# Editing a Nanobody Against a DUF5666 Domain

A glycine with no side chain to offer, only bare backbone, sits beside a proline in a loop at the heart of our site. The target is a DUF5666 domain-containing protein from Planctomycetota, and the binder is a 118-residue nanobody. No binder here has been made or assayed; structures and outcomes alike are computed.

Target sequence: MSDAPIITGPKSVGVLNKEDDGMVTLKVPGTDYQFKLVPKGETTSSNGEMISGIISAQAERVDVITAGGKFVEPVYGRPRRVQGMITGGDVAANVIIVNAGGAVVHAKLMDLQKAGDFMIGQNVSFDVKPGSTFELSK

Starting nanobody: QVQLQESGGGLVQPGGSLRLSCIASGRGLITRFRGWFRQVPGKERTFVSGIDWRNDKIYYVNSVKGRFTISRDRAKNTVYLQMNSLKPEDTAVYYCAALVGKDGLWYWGQGTQVTVSS

Computed backbone of the complex, before any changes:
Amino acid sequence: MSDAPIITGPKSVGVLNKEDDGMVTLKVPGTDYQFKLVPKGETTSSNGEMISGIISAQAERVDVITAGGKFVEPVYGRPRRVQGMITGGDVAANVIIVNAGGAVVHAKLMDLQKAGDFMIGQNVSFDVKPGSTFELSK
Amino acid sequence: QVQLQESGGGLVQPGGSLRLSCIASGRGLITRFRGWFRQVPGKERTFVSGIDWRNDKIYYVNSVKGRFTISRDRAKNTVYLQMNSLKPEDTAVYYCAALVGKDGLWYWGQGTQVTVSS
Repeated sequence: MSDAPIITGPKSVGVLNKEDDGMVTLKVPGTDYQFKLVPKGETTSSNGEMISGIISAQAERVDVITAGGKFVEPVYGRPRRVQGMITGGDVAANVIIVNAGGAVVHAKLMDLQKAGDFMIGQNVSFDVKPGSTFELSK
Repeated sequence: QVQLQESGGGLVQPGGSLRLSCIASGRGLITRFRGWFRQVPGKERTFVSGIDWRNDKIYYVNSVKGRFTISRDRAKNTVYLQMNSLKPEDTAVYYCAALVGKDGLWYWGQGTQVTVSS
């Protein structure tokens, strides 16, 4: 059993910057991550402000794995692959919540997979489709 | 398991100062980020200030820049938040937080109350 309880819940923390193309970049402190994400809802934060919010991604087939690191790839740009530990989920929305090396990703499953068939504490690996979003808390 | 212990909260008048302290202990303490968040009842916990342990970069939310100063004592595994020119809007429970280990898990202290009232 892990000695490191999960205490940030379902949200990611980072420095948000607005980009000229309408996207945002989220830099996650203590990591090398600089994610390029589609803003969802109001994103009125100034450049360089540290905020919290929800990273959402559309997952391709999610595989349960027994070993491996926790990460999002690439570290710069849009997320393409997520590997990490399930820390929560929303069965009604068909979402699993994955901690991937300091970034928390809400992954919407394909219709062929059900969030209820996964368990908190499982390690998973999956590719994500383009268009991952970021929504500010509140 | 990492444990965080805050101290230094209290009641002050507007314009006053407080210094918060947070000591970290525990096995496997590989710090990546340490900082402070605050929470007003009925609202979500929000970021205040922090230090990236890997590259020493310091962050502040805009509303505290110029008033709050974060610092650390690496030998004591302690992070401090010097809060000057306090305003009633700074009233909150302040939580120490740490991002720890290769798996990137966040840990929190129990919180310390800061109340700024005239």

Numbering is sequential along each chain, with no antibody scheme. At the start, the binder's Arg32, Asp52 and Arg54 hydrogen-bond to the backbone of that glycine, target Gly30. Nearby, binder aromatics cover target Val15, Pro29 and Met50, while CDR3 reaches target Lys70. Each round edits the baseline, meaning the best design so far, and residues belong to the binder unless marked as the target's.

## Round 1

Does Arg54→Lys + Ile58→Thr + Lys102→Pro + Asp103→Ala make this nanobody a better binder?

Result: No, it is predicted to be a worse one. In the baseline, Arg54 forms a salt bridge with target Asp32, and Asp103 another with target Lys70, while Ile58 and Lys102 make no steady contact. Alanine cannot keep its bridge, and proline may constrain CDR3, but the variant has no reliable pose in which to check either idea.

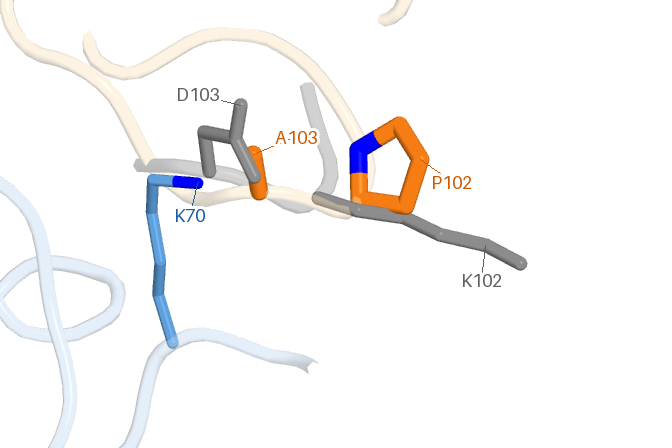
Asp103→Ala and Lys102→Pro near target Lys70, with old side chains gray, new ones orange and target residues blue. In every panel, a dashed line is a polar contact in that particular model; the text counts only contacts that most of the models share.

## Round 2

Would Phe33→Met + Asp52→Lys + Tyr107→His be a step backward?

Result: Yes, predicted binding worsens sharply. Phe33 rests against target Pro29 and Met50, Asp52 bonds to target Gly30, and Tyr107 only grazes target Ile7. The variant cannot be placed with confidence; losing a flat ring and reversing a charge beside the target loop are both plausible causes.

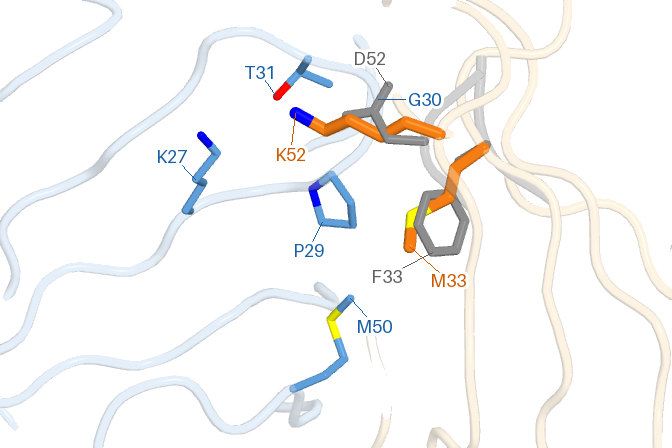
Phe33→Met and Asp52→Lys, overlaid on the baseline pose, with target Pro29, Gly30 and Met50.

## Round 3

Should Tyr59→Phe + Leu99→Ser + Tyr107→Lys go into affinity maturation?

Result: No; the set seems to undermine modelled binding severely. Tyr59 lies across target Val15, Pro29 and Met50, and Leu99 meets target Gly30 and Gly102. The edits remove a hydroxyl, shrink a hydrophobic side chain and put a charge near target Ile7. No dependable pose emerges to tell us which matters.

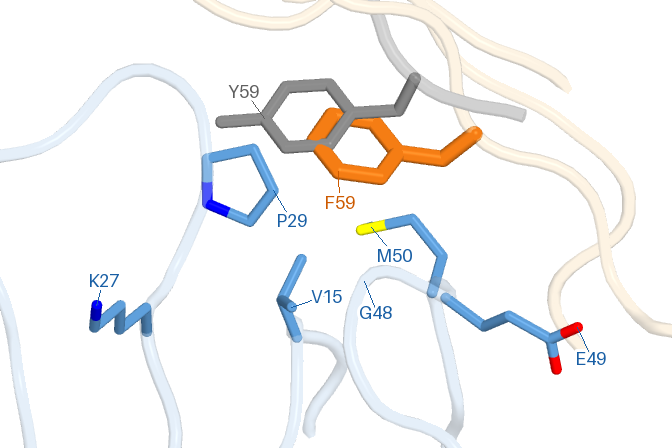
Tyr59→Phe beside target Val15, Pro29 and Met50.

## Round 4

What do you think: does Arg32→Lys + Tyr59→Leu + Leu99→Val push affinity up or down?

Result: Down, and a long way, in the prediction. The edits look mild, yet the binding geometry becomes uncertain. Lysine may not reproduce arginine's hydrogen bond to target Gly30, leucine offers target Pro29 no ring, and valine has less reach toward target Gly102.

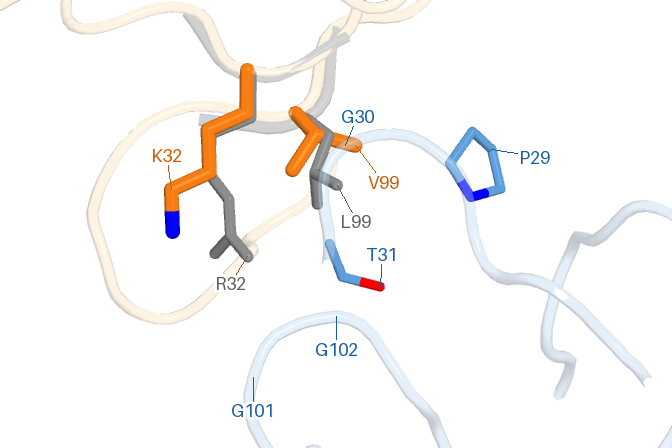
Leu99→Val and Arg32→Lys, overlaid on the baseline pose, with target Gly30, Thr31 and Gly102.

## Round 5

Does Arg54→Lys + Leu99→Arg + Asp103→Ala + Leu105→Glu disrupt association with the target?

Result: No, predicted association is strongly promoted, and all four edits enter the baseline. The nanobody shifts its pose. Where Leu99 offered only packing, Arg99 hydrogen-bonds to the backbone of target Pro29 and lies along target Gly30 and Thr31. Arginine's long arm and hydrogen-bond donors suit exposed backbone carbonyls.

Glu105, replacing a leucine that merely brushed target Asn99, takes over the salt bridge to target Lys70 from position 103. Ala103 now bonds backbone to backbone with target Gly102, as Gly104 did before. There are losses too: Lys54 has no steady contact, Asp52 loses its bond to target Gly30, and Phe37 leaves target Val13.

Notice that Arg54→Lys and Asp103→Ala also appear in round 1. Their company evidently matters, which suggests a role for Arg99 and Glu105 without isolating either.

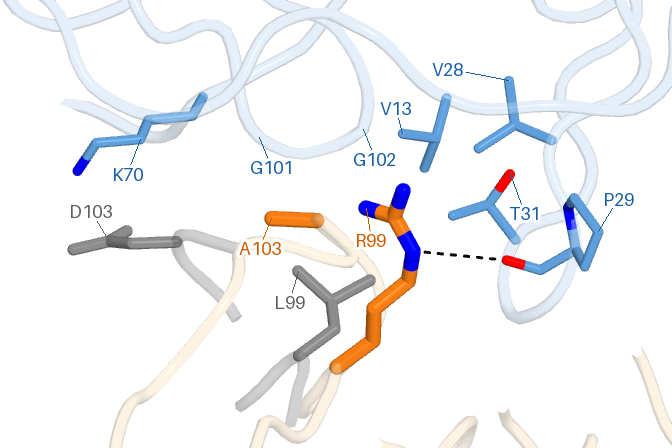
Leu99→Arg and Asp103→Ala with target Pro29, Thr31, Lys70 and Gly102.

## Round 6

Does Trp53→Phe + Ile58→Lys + Gly104→Lys improve complementarity at the interface?

Result: Yes, computed binding improves, and these three edits join the baseline. Gly104 only skimmed target Thr31, Gly101 and Gly102, whereas lysine supplies a long side chain that settles against target Thr31. Positions 53 and 58 have no steady contact before or after. The added packing is the visible explanation, though indirect help from the other edits remains possible.

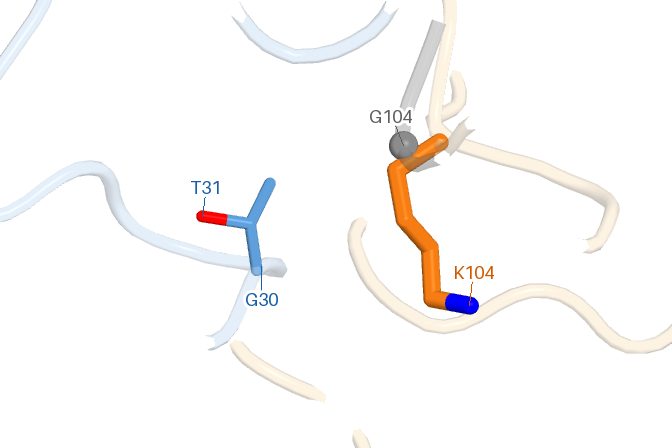
Gly104→Lys beside target Gly30 and Thr31.

## Round 7

Do we get a better binder from Phe33→Tyr + Tyr59→Thr + Arg99→Pro?

Result: No, a far worse one is predicted, with no trustworthy pose. Proline cannot supply arginine's hydrogen bond to target Pro29, and threonine is probably too small to cover Tyr59's hydrophobic patch. Tyr33 also adds a hydroxyl to a ring that sits against target Pro29 and Gly30.

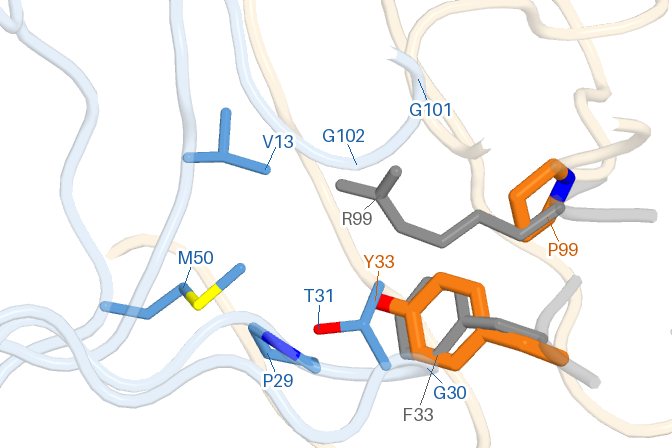
Arg99→Pro and Phe33→Tyr, overlaid on the baseline pose, with target Pro29, Gly30 and Thr31.

## Round 8

Would Arg32→Gly + Tyr59→Trp + Lys104→Glu set this binder back?

Result: Yes, modelled binding worsens greatly. In this baseline Arg32 forms a salt bridge with target Asp32, which glycine cannot do. Glu104 brings negative charge toward that same acidic loop, and tryptophan may crowd the space Tyr59 fills. These are inferences, since the variant's placement is unresolved.

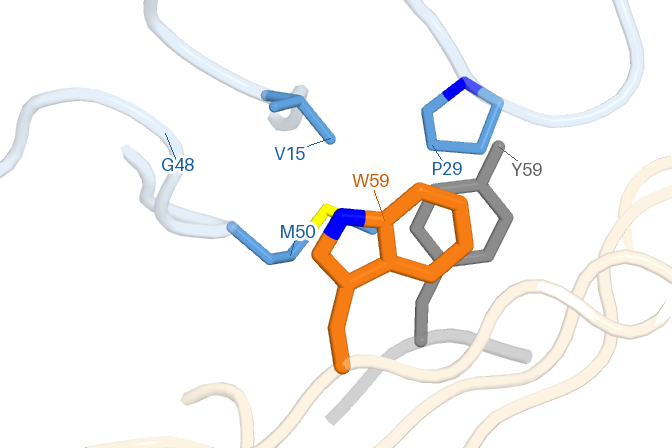
Tyr59→Trp beside target Val15, Pro29 and Met50.

## Round 9

Does Arg32→Lys + Arg99→Phe + Lys104→Gly + Glu105→Leu deserve a place in affinity maturation?

Result: No; it seems to weaken predicted binding badly. There is no firm pose, so consider the chemistry. Lys32 keeps its charge, but phenylalanine cannot replace Arg99's bond to target Pro29, glycine gives up the side chain lying on target Thr31, and leucine has no charge to pair with target Lys70.

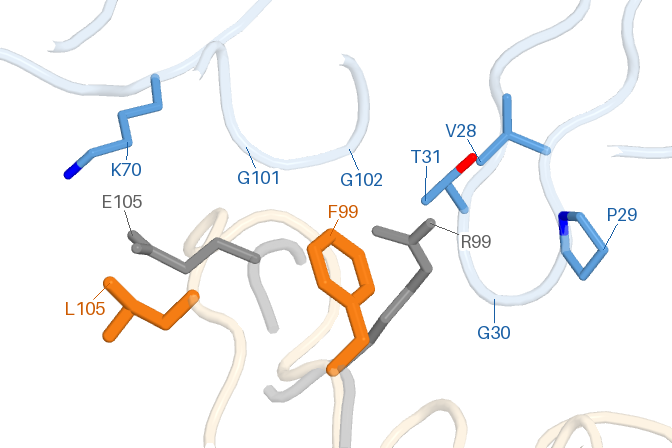
Arg99→Phe and Glu105→Leu, overlaid on the baseline pose, with target Pro29, Thr31 and Lys70.

## Round 10

Which way would you expect Arg32→Tyr + Phe33→His + Glu105→Tyr to move affinity?

Result: Steeply down, by computation. Neutral tyrosines replace the salt-bridge partners of target Asp32 and Lys70, and a smaller, more polar ring replaces Phe33 at target Pro29. No convincing pose results, perhaps because aromatic bulk cannot stand in for paired charges.

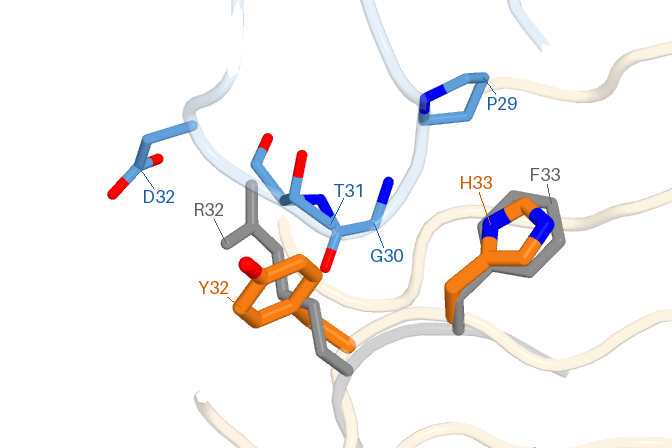
Arg32→Tyr and Phe33→His, overlaid on the baseline pose, with target Pro29, Gly30 and Asp32.

## Round 11

Does Arg32→Leu + Tyr59→Phe + Trp106→Phe disrupt the nanobody's association with its target?

Result: Yes, predicted association is heavily disrupted. Leu32 still meets target Gly30 but loses target Thr31 and Asp32. Phe59 keeps target Pro29 and Met50 but lets go of target Val15. As the pose shifts, Arg99 loses its backbone bond, and Phe37 and Asn62 stop packing against target Pro10 and Glu49, respectively.

Phe106 does settle on target Val13, which tryptophan only grazed, and Lys54 picks up the bridge to target Asp32. Apparently those gains cannot cover the losses.

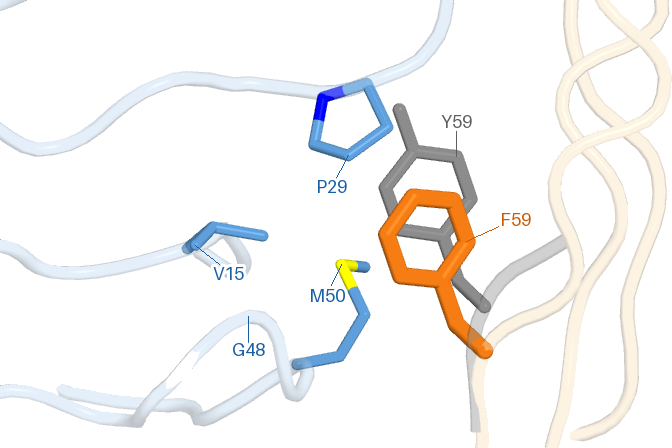
Tyr59→Phe with target Val15, Pro29, Gly48 and Met50.

## Round 12

Does Phe53→Trp + Arg99→Leu + Lys104→Gly + Glu105→Leu give a better fit to the target?

Result: No, computed binding is much worse, and the pose is uncertain. All four edits restore starting residues. Phe53 has no steady contact to lose, but the other three side chains hold target Pro29, Thr31 and Lys70. This supports the importance of the remodelled CDR3 as a group.

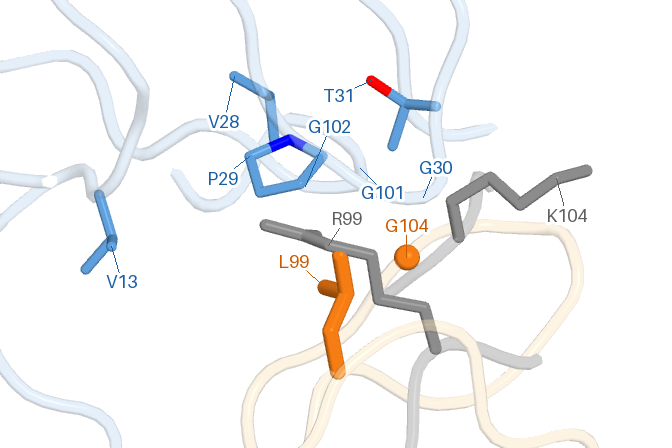
Arg99→Leu and Lys104→Gly with target Pro29, Gly30 and Thr31.

## Round 13

Is Tyr59→Arg + Arg99→Leu + Ala103→Ser + Lys104→His a step backward?

Result: Yes, a large one for predicted binding. In a shifted pose, Arg59 keeps only target Val15, while Leu99 and Ser103 make glancing contacts in place of the hydrogen bonds to target Pro29 and Gly102. Arg32 loses its salt bridge, and Phe33 and Phe37 lose some packing.

Meanwhile, His104 spreads from target Thr31 onto target Tyr33, Gly101 and Gly102, and Arg32 and Asp52 regain bonds to target Gly30. New contacts alone, then, are a poor guide to the outcome.

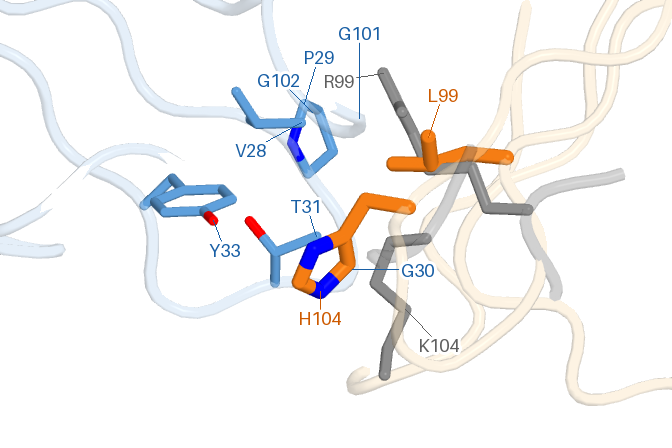
Lys104→His and Arg99→Leu with target Pro29, Thr31, Tyr33 and Gly102.

## Round 14

Should we carry Arg99→Met + Ala103→Lys + Lys104→His into affinity maturation?

Result: No; modelled binding seems to suffer greatly, and no clear pose remains. Methionine is long but cannot donate Arg99's hydrogen bond. Ala103 sits against target Lys70, so a lysine there may be repelled. How His104 would meet target Thr31 here is unknown.

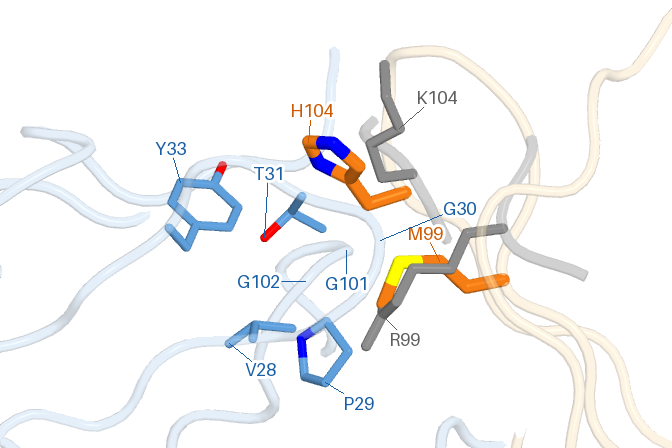
Arg99→Met and Lys104→His with target Pro29, Gly30, Thr31 and Tyr33.

## Round 15

What is your guess for Arg32→Thr + Phe33→Asn + Tyr59→Glu + Ala103→Gln: affinity up or down?

Result: Far down, the prediction says. Both rings around target Pro29 give way to polar groups, threonine cannot form a salt bridge with target Asp32, and glutamine adds bulk beside target Lys70. Any of these could contribute, and without a reliable pose we cannot choose among them.

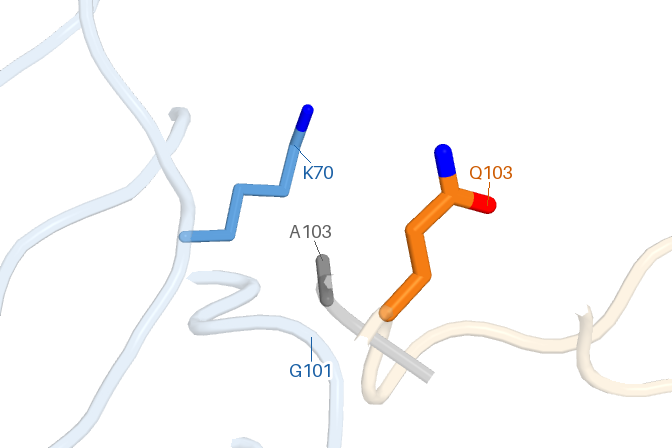
Ala103→Gln, overlaid on the baseline pose, with target Lys70 and Gly101.

## Round 16

Does Tyr59→Met + Glu105→Trp + Trp106→Met make the two surfaces more complementary?

Result: No, binding is expected to worsen greatly. Flexible methionine replaces the ring over target Pro29 and Met50, and tryptophan removes the charge facing target Lys70. Trp106 only brushes target Pro10 and Val13, so its contacts explain little, and the variant cannot be positioned securely.

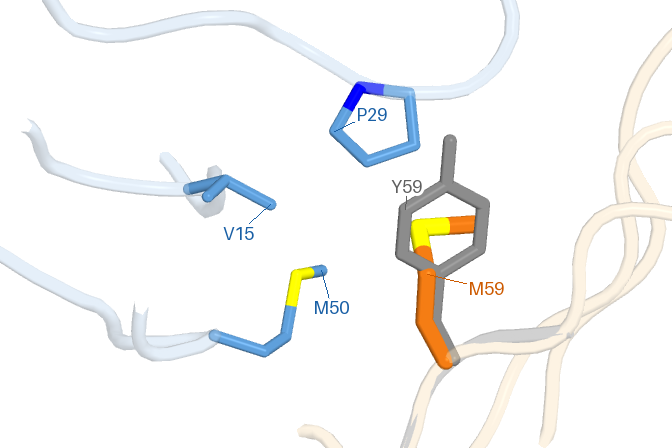
Tyr59→Met, overlaid on the baseline pose, with target Val15, Pro29 and Met50.

## What this target wants

The best design is the one from round 6, predicted to bind far better than the start. It carries Trp53→Phe + Arg54→Lys + Ile58→Lys + Leu99→Arg + Asp103→Ala + Gly104→Lys + Leu105→Glu.

Final nanobody: QVQLQESGGGLVQPGGSLRLSCIASGRGLITRFRGWFRQVPGKERTFVSGIDFKNDKKYYVNSVKGRFTISRDRAKNTVYLQMNSLKPEDTAVYYCAARVGKAKEWYWGQGTQVTVSS

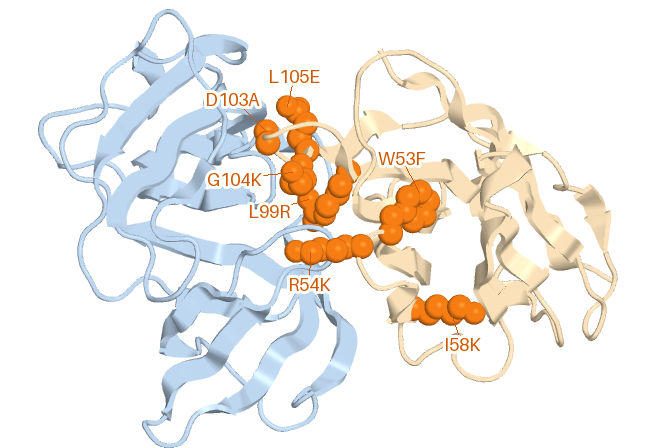
The whole final complex, target pale blue and binder pale orange, with side chains that differ from the start as orange spheres.

The predictions favor long, positive side chains along the target loop from Pro29 to Asp32: the binder's Arg99 for the backbone, Arg32 for the acid, and Lys104 against target Thr31. Near target Lys70, they favor an acid at position 105 and a small Ala103 whose backbone pairs with target Gly102.

They also favor aromatic cover, with Phe33, Phe47 and Tyr59 sharing the patch formed by target Val15, Pro29 and Met50. The unedited framework completes the interface: Glu44 pairs with target Lys11, Asn62 bonds to target Glu49, and Phe37 and Trp108 rest on target Pro10.

The predictions argue against replacing Arg32, Phe33, Tyr59 or Arg99, and against leaving target Lys70 without an acidic partner. Because every round changes several residues, these preferences describe side chains working together, and none is established alone.